The target was the glycosyl hydrolase family 98 putative carbohydrate-binding module domain-containing protein from Streptomyces.

Target sequence: MSDLGYDVTGDGTRPEIQLGESSWVWQRYGMSIDGKQYARGVTVHGDSSVTIALNRQCTAYDALAGVDDMTLGLGKVSFSVYADGVRLWHSGTVRGNDPAVPVHVNLTGRRTVRLVVQPHGGLLDRAALADWAESRFTCR

Starting nanobody, numbered sequentially along the chain: ELQLVESGGGLVQAGGSLTVSCAASGRGFSERVLGWSRQAPGKERELVAGINPDAPIYYADTVKGRFTISRDNAKNTLYLQMNSLKPEDTAMYYCAAKLNGPDPSGRFYWGQGTQVTVSG

Every structure described here, and every gain, loss or lack of change in binding, was computed rather than measured.

## Mutant 1: G35D and I51Y

Next to the starting design, the G35D/I51Y variant was predicted to bind far worse. Binder G35 in CDR1 had only grazed target L72, as I51 in CDR2 had grazed target M70. The mutant could not be placed reliably on the target. A carboxylate beside leucine may have been unfavorable, but the two swaps were not tested separately.

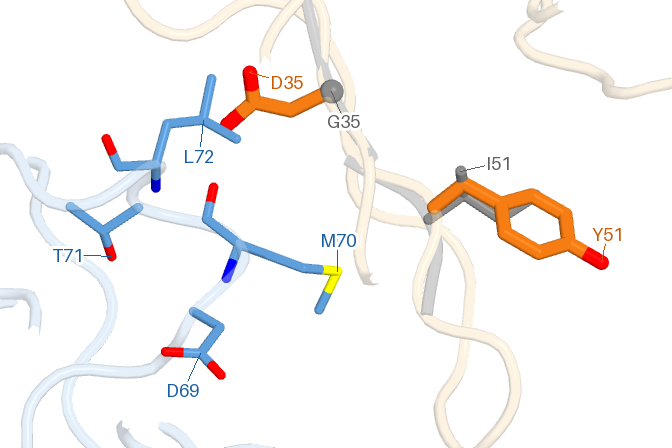
G35D and I51Y laid onto the earlier pose near target D69, M70, T71 and L72, with old side chains gray, new ones orange and target residues blue. The close-ups each come from a single predicted structure, whose polar contacts are dashed; the text counts only contacts that most of the models share.

## Mutant 2: Y58N

When Y58N was introduced, the modelled complex was much weaker. Binder Y58 in CDR2 had rested against target W26, M70 and L129, and with asparagine no dependable pose emerged. A short polar amide was probably a poor substitute for a broad ring on this hydrophobic patch.

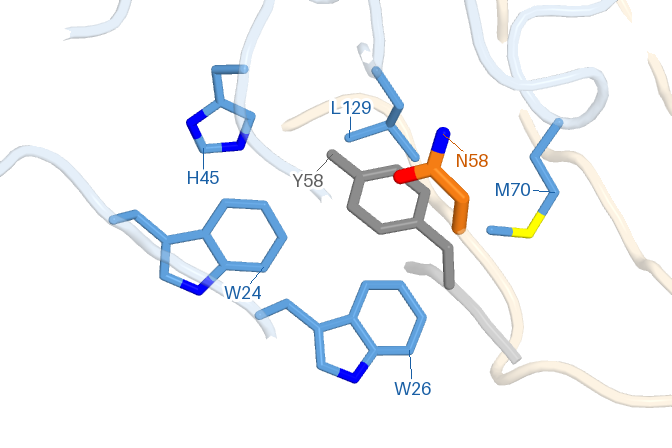
Y58N with target W24, W26, H45, M70 and L129.

## Mutant 3: N100V

Carrying N100V, the binder was expected to attach more firmly. N100 in CDR3 had made no lasting contact, whereas valine packed against target G35 and Q37. The neighboring binder residue G101 gained a main-chain hydrogen bond with target G35, and framework L47 exchanged target L129 for T71. Valine favors extended backbones and may have aligned the loop with the target. The swap was kept.

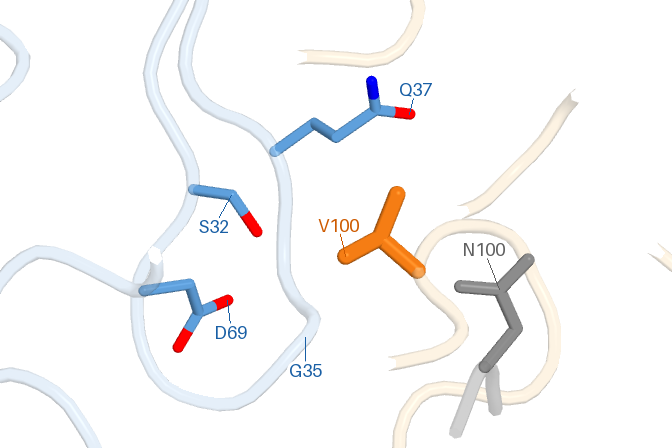
N100V with target S32, G35, Q37 and D69.

## Mutant 4: N52H and Y58T

The binder with N52H and Y58T was a much weaker predicted hit than the best design so far. In CDR2, H52 kept the contact with target M70 and added a hydrogen bond to target Q37, while T58 still met target M70 and L129. Binder K98 gained a salt bridge to target D69, but V100 and G101 lost their hold on target G35 and Q37. Histidine may have displaced CDR3, although removing the Y58 ring could also explain the decline.

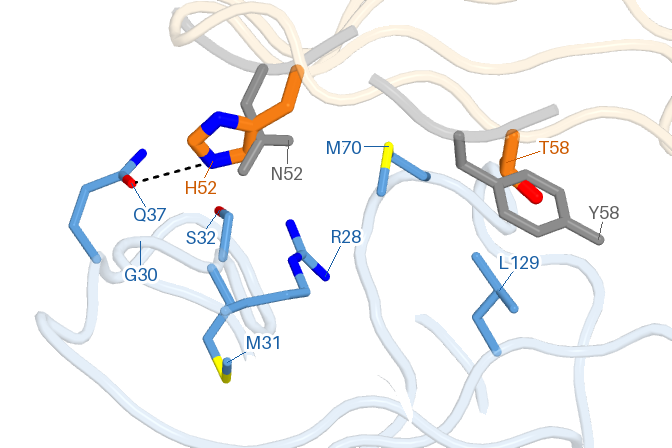
N52H and Y58T with target R28, G30, M31, S32, Q37, M70 and L129.

## Mutant 5: V100S

Next to the best design so far, the V100S variant bound worse in the model. Valine had lain against target G35 and Q37; serine, like the original asparagine, found no stable partner. Together, the three residues suggested that this position benefited from nonpolar packing, and valine stayed.

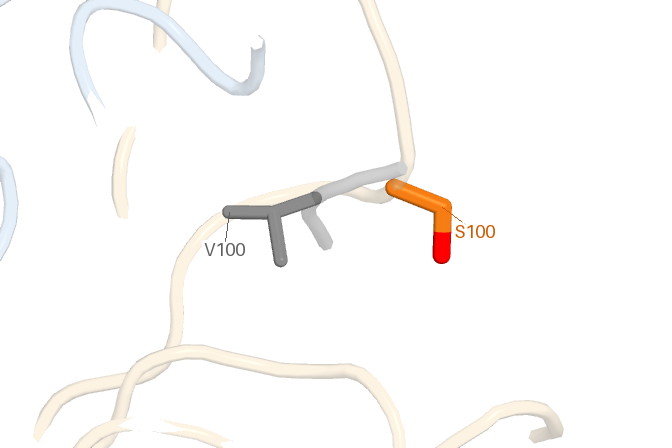
V100S, with the old binder laid onto the new pose and no target residue near enough to draw.

## Mutant 6: G101P

When G101P was introduced, the predicted strength of the complex was about the same. Proline, which has no backbone NH, lost the main-chain hydrogen bond to target G35, and binder V100 left target G35 and Q37. A new salt bridge between binder K98 and target D69 may have compensated. The swap was not carried forward.

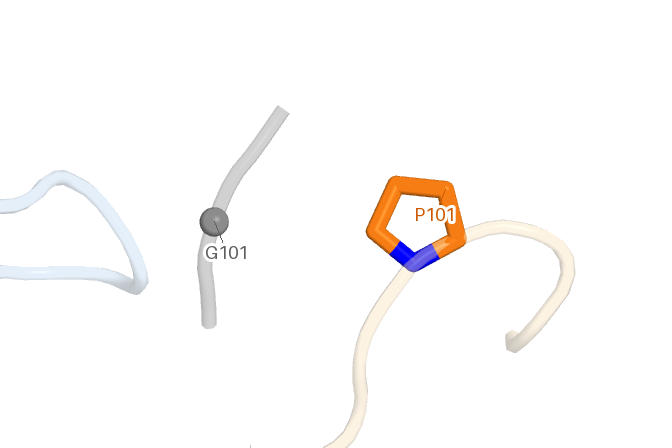
G101P, with the old binder laid onto the new pose and no target residue within drawing range.

## Mutant 7: A55G and P56E

Carrying A55G and P56E, the binder was predicted to attach more firmly. Position 55 in CDR2 had no consistent contact before or after. E56 preserved proline's packing against target W26 and added a salt bridge to target R28. Elsewhere, binder Y58 gained a hydrogen bond to target H45, and binder K98 a salt bridge to target D69. The charge pair with R28 was a plausible cause, though added flexibility from G55 could have contributed. Both swaps joined N100V.

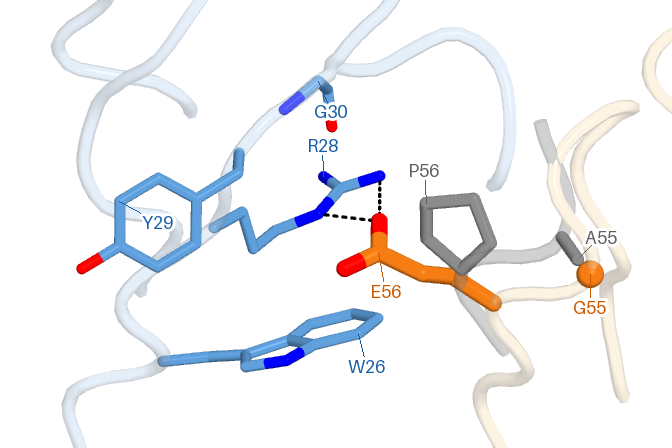
P56E and A55G with target W26, R28, Y29 and G30.

## Mutant 8: E56M and I57V

The binder with E56M and I57V was a weaker computed hit than the best design so far. M56 still lay against target W26 but could not form the salt bridge to target R28. Position 57 only brushed W26 with either side chain, so the missing charge seemed the likelier explanation.

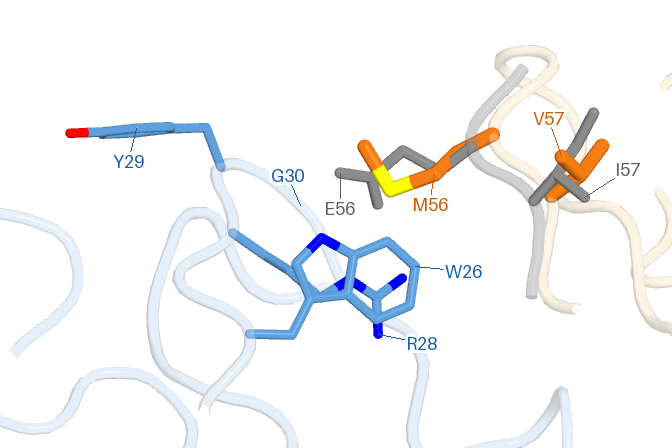
E56M and I57V with target W26, R28, Y29 and G30.

## Mutant 9: G50F

Compared with the best design so far, the G50F variant was predicted to bind far worse. Binder G50 in CDR2 had made only glancing contact with target M70, and phenylalanine left the binder without a credible pose. A glycine with little contact can still matter because it takes up so little space, and here there was probably no room for a ring.

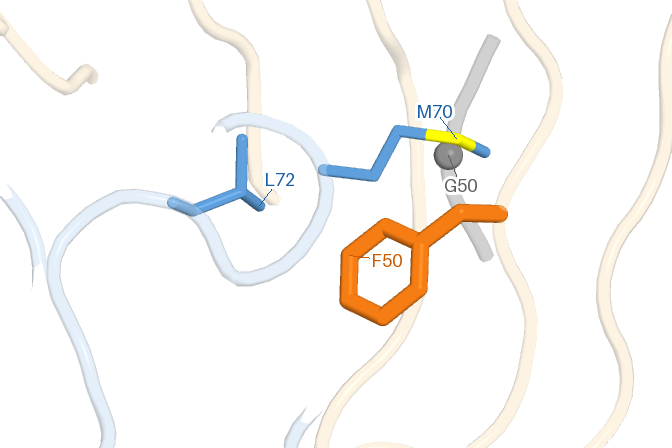
G50F with target M70 and L72.

## Mutant 10: Y58F and K98A

When Y58F and K98A were introduced, the modelled complex was much weaker and its geometry uncertain. Binder Y58 had packed against target W24, W26, M70 and L129 and hydrogen-bonded to H45. K98 in CDR3 had lain against target D34 and D69, forming a salt bridge with D69 and a hydrogen bond with N97. Removing a positive charge from this acidic patch was probably costly, but its effect could not be separated from that of the lost tyrosine hydroxyl.

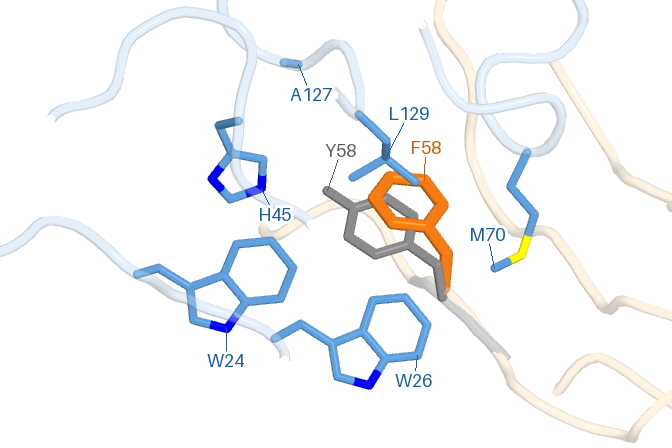
Y58F laid onto the earlier pose, with target W24, W26, H45, M70, A127 and L129.

## Mutant 11: E56R

Carrying E56R, the binder was expected to attach far less firmly. Arginine made a hydrogen bond to the backbone of target Y29 but gave up both the packing against W26 and the salt bridge with R28. Because this swap came alone, it gave more direct support to the inference that target R28 favored an acidic partner.

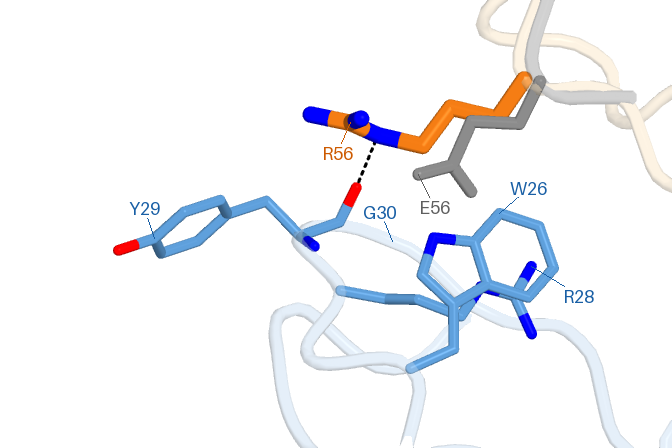
E56R with target W26, R28, Y29 and G30.

## Mutant 12: G50L and N52G

The binder with G50L and N52G was a much weaker predicted hit than the best design so far. Binder N52 had packed against target M70, with G50 just within reach of it, and the mutant found no convincing placement. As with G50F, crowding at position 50 was a reasonable explanation, although loss of the N52 side chain may also have mattered.

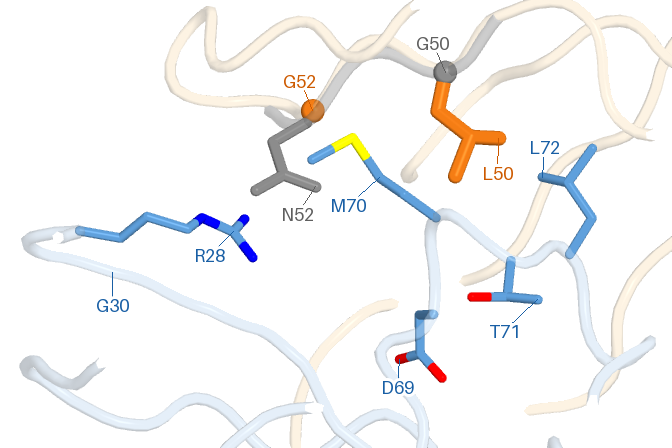
G50L and N52G laid onto the earlier pose, with target R28, G30, D69, M70, T71 and L72.

## Mutant 13: D54G and P104Y

Next to the best design so far, the D54G/P104Y variant bound better in the model. Binder position 54 lost a marginal contact with target G30. In CDR3, P104 had only skimmed target D34, whereas Y104 formed a main-chain hydrogen bond with target K36. Binder G101 gained a similar bond with target Q37 and V100 reached target S32, while Y58 left target M70.

Replacing proline may have freed the loop to pair with the target backbone, and removing D54 may also have helped. Both swaps were carried forward.

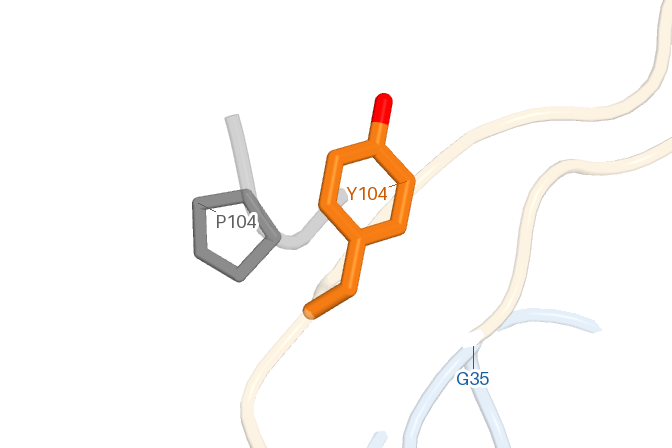
P104Y near target G35, with the old binder laid onto the new pose.

## Mutant 14: Y58F and F108Y

When Y58F and F108Y were introduced, the computed complex was weaker. F58 retained target L129 and picked up M70 but lost W24 and W26. In CDR3, Y108 kept target L72 and G73, added N97, and replaced packing against D69 with a hydrogen bond to its backbone. Binder L47 also lost its packing against target L129, as did E56 against target R28. Withdrawal from the tryptophans may have outweighed the gains, but neither swap was tested alone.

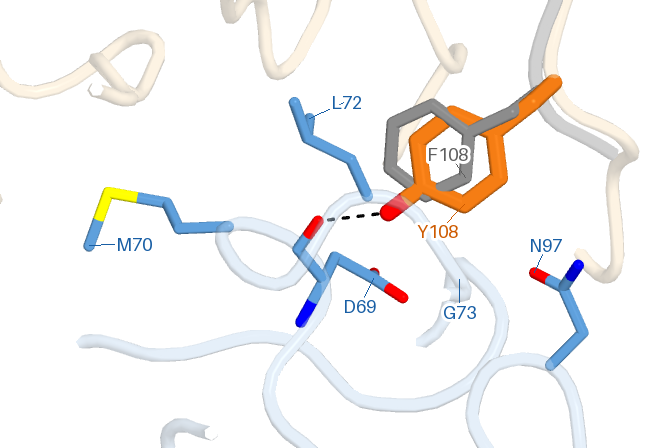
F108Y with target D69, M70, L72, G73 and N97.

## Mutant 15: G101F and P102M

Carrying G101F and P102M, the binder was predicted to attach far less firmly. G101 had paired with the backbone of target G35 and Q37, whereas F101 hardly reached G35. M102 lost proline's light contact with target K36 and Q37, and binder L47 left target L129. Since G101P had been tolerated in an earlier design, lost hydrogen bonding was perhaps only part of the cause; the added bulk or the removal of P102 may have reshaped the loop.

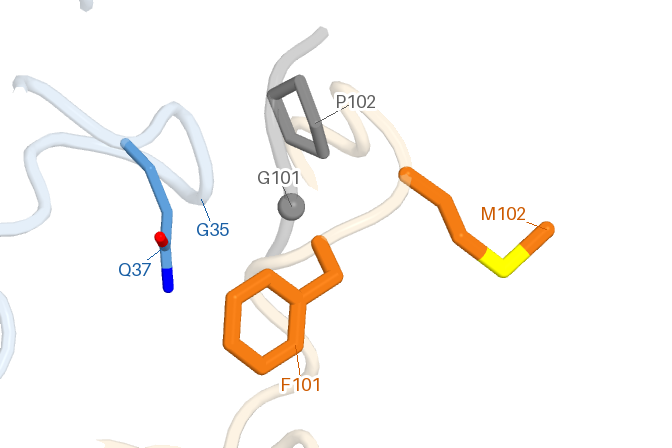
G101F and P102M with target G35 and Q37.

## Mutant 16: G106D

The binder with G106D was, by prediction, a hit comparable to the best design so far. G106 in CDR3 had grazed target D34 and G35, and aspartate made no persistent contact. Framework E44 gained packing against target G122, while binder K98 lost its salt bridge to target D69 and G101 its backbone bond to target Q37. These changes may have roughly cancelled, and glycine was retained.

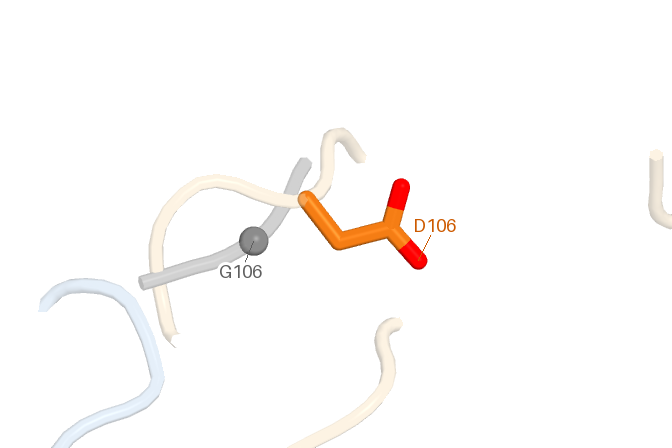
G106D, with no target residue close enough to be shown.

## Mutant 17: G35N

Beside the best design so far, the G35N variant was computed to bind worse. Where the binder's glycine had scarcely met target L72, asparagine packed against it and hydrogen-bonded to the backbone of target M70. However, framework R45 and L47 lost target L74 and L72, respectively, and binder G101 lost its bond to target Q37. A side chain here seemed to gain local contacts at the expense of the wider fit, a reading also consistent with the G35D mutant.

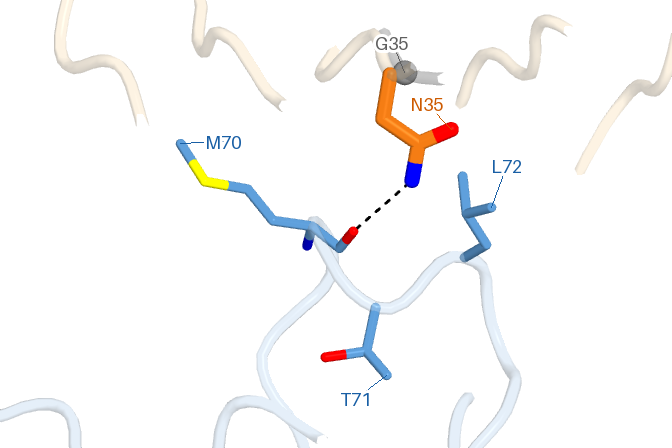
G35N with target M70, T71 and L72.

## Mutant 18: E56K and G106A

When E56K and G106A were introduced, the predicted complex was much weaker, with no trustworthy pose. Binder E56 had packed against target W26 and R28 and formed a salt bridge with the latter, while G106 had only brushed target D34 and G35. Given the results for E56R and G106D, a positive charge facing R28 was the more probable cause.

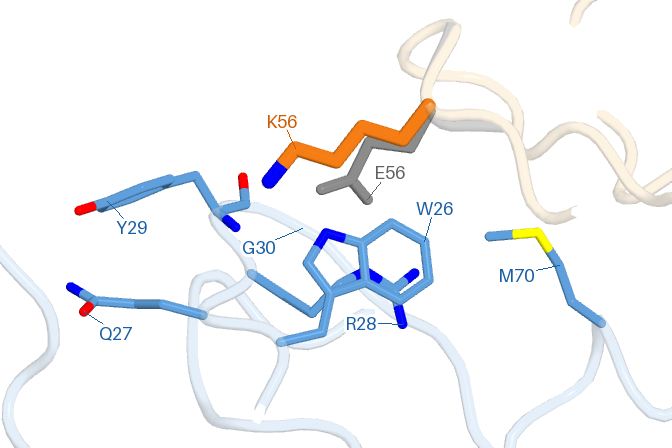
E56K laid onto the earlier pose, with target W26, Q27, R28, Y29, G30 and M70.

## What the predictions favored

The best design overall was mutant 13, which carried D54G, A55G, P56E, N100V and P104Y and was predicted to bind far better than the starting nanobody, with a confidently modelled interface.

Final sequence: ELQLVESGGGLVQAGGSLTVSCAASGRGFSERVLGWSRQAPGKERELVAGINPGGEIYYADTVKGRFTISRDNAKNTLYLQMNSLKPEDTAMYYCAAKLVGPDYSGRFYWGQGTQVTVSG

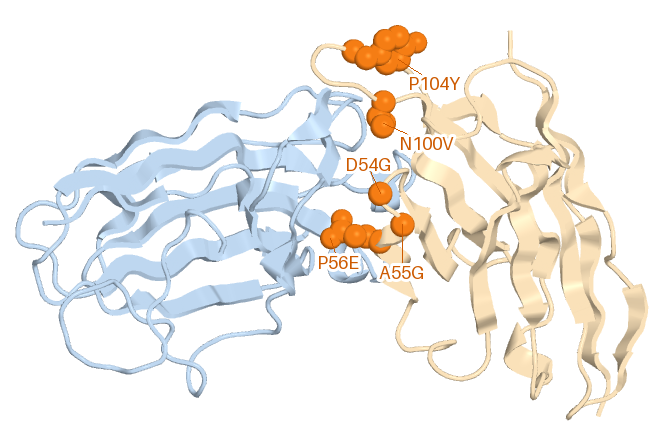
The whole final complex, with the target pale blue, the binder pale orange and side chains that differ from the start as orange spheres.

In CDR2, the predictions favored glutamate at binder position 56, opposite target R28, and tyrosine at 58, against target W24, W26 and L129. In CDR3, they favored valine at 100 and a loop whose backbone, at G101 and Y104, could pair with target G35, K36 and Q37. Lysine at 98 appeared suited to target D34 and D69, although it was never changed alone.

The largely hydrophobic target stretch from M70 to L74 was covered by binder V33, R45, L47, N52, A96, F108 and W110. Most of these were never varied, so the case for keeping this surface mainly nonpolar rested on modelled contacts.

The predictions argued against a positive charge at binder position 56, small polar residues at 58 or 100, bulky replacements at 101 and 102 together, and larger residues in place of the glycines at 35 and 50. Several mutants gained a hydrogen bond yet lost predicted affinity, so each new contact had to be weighed against those it displaced.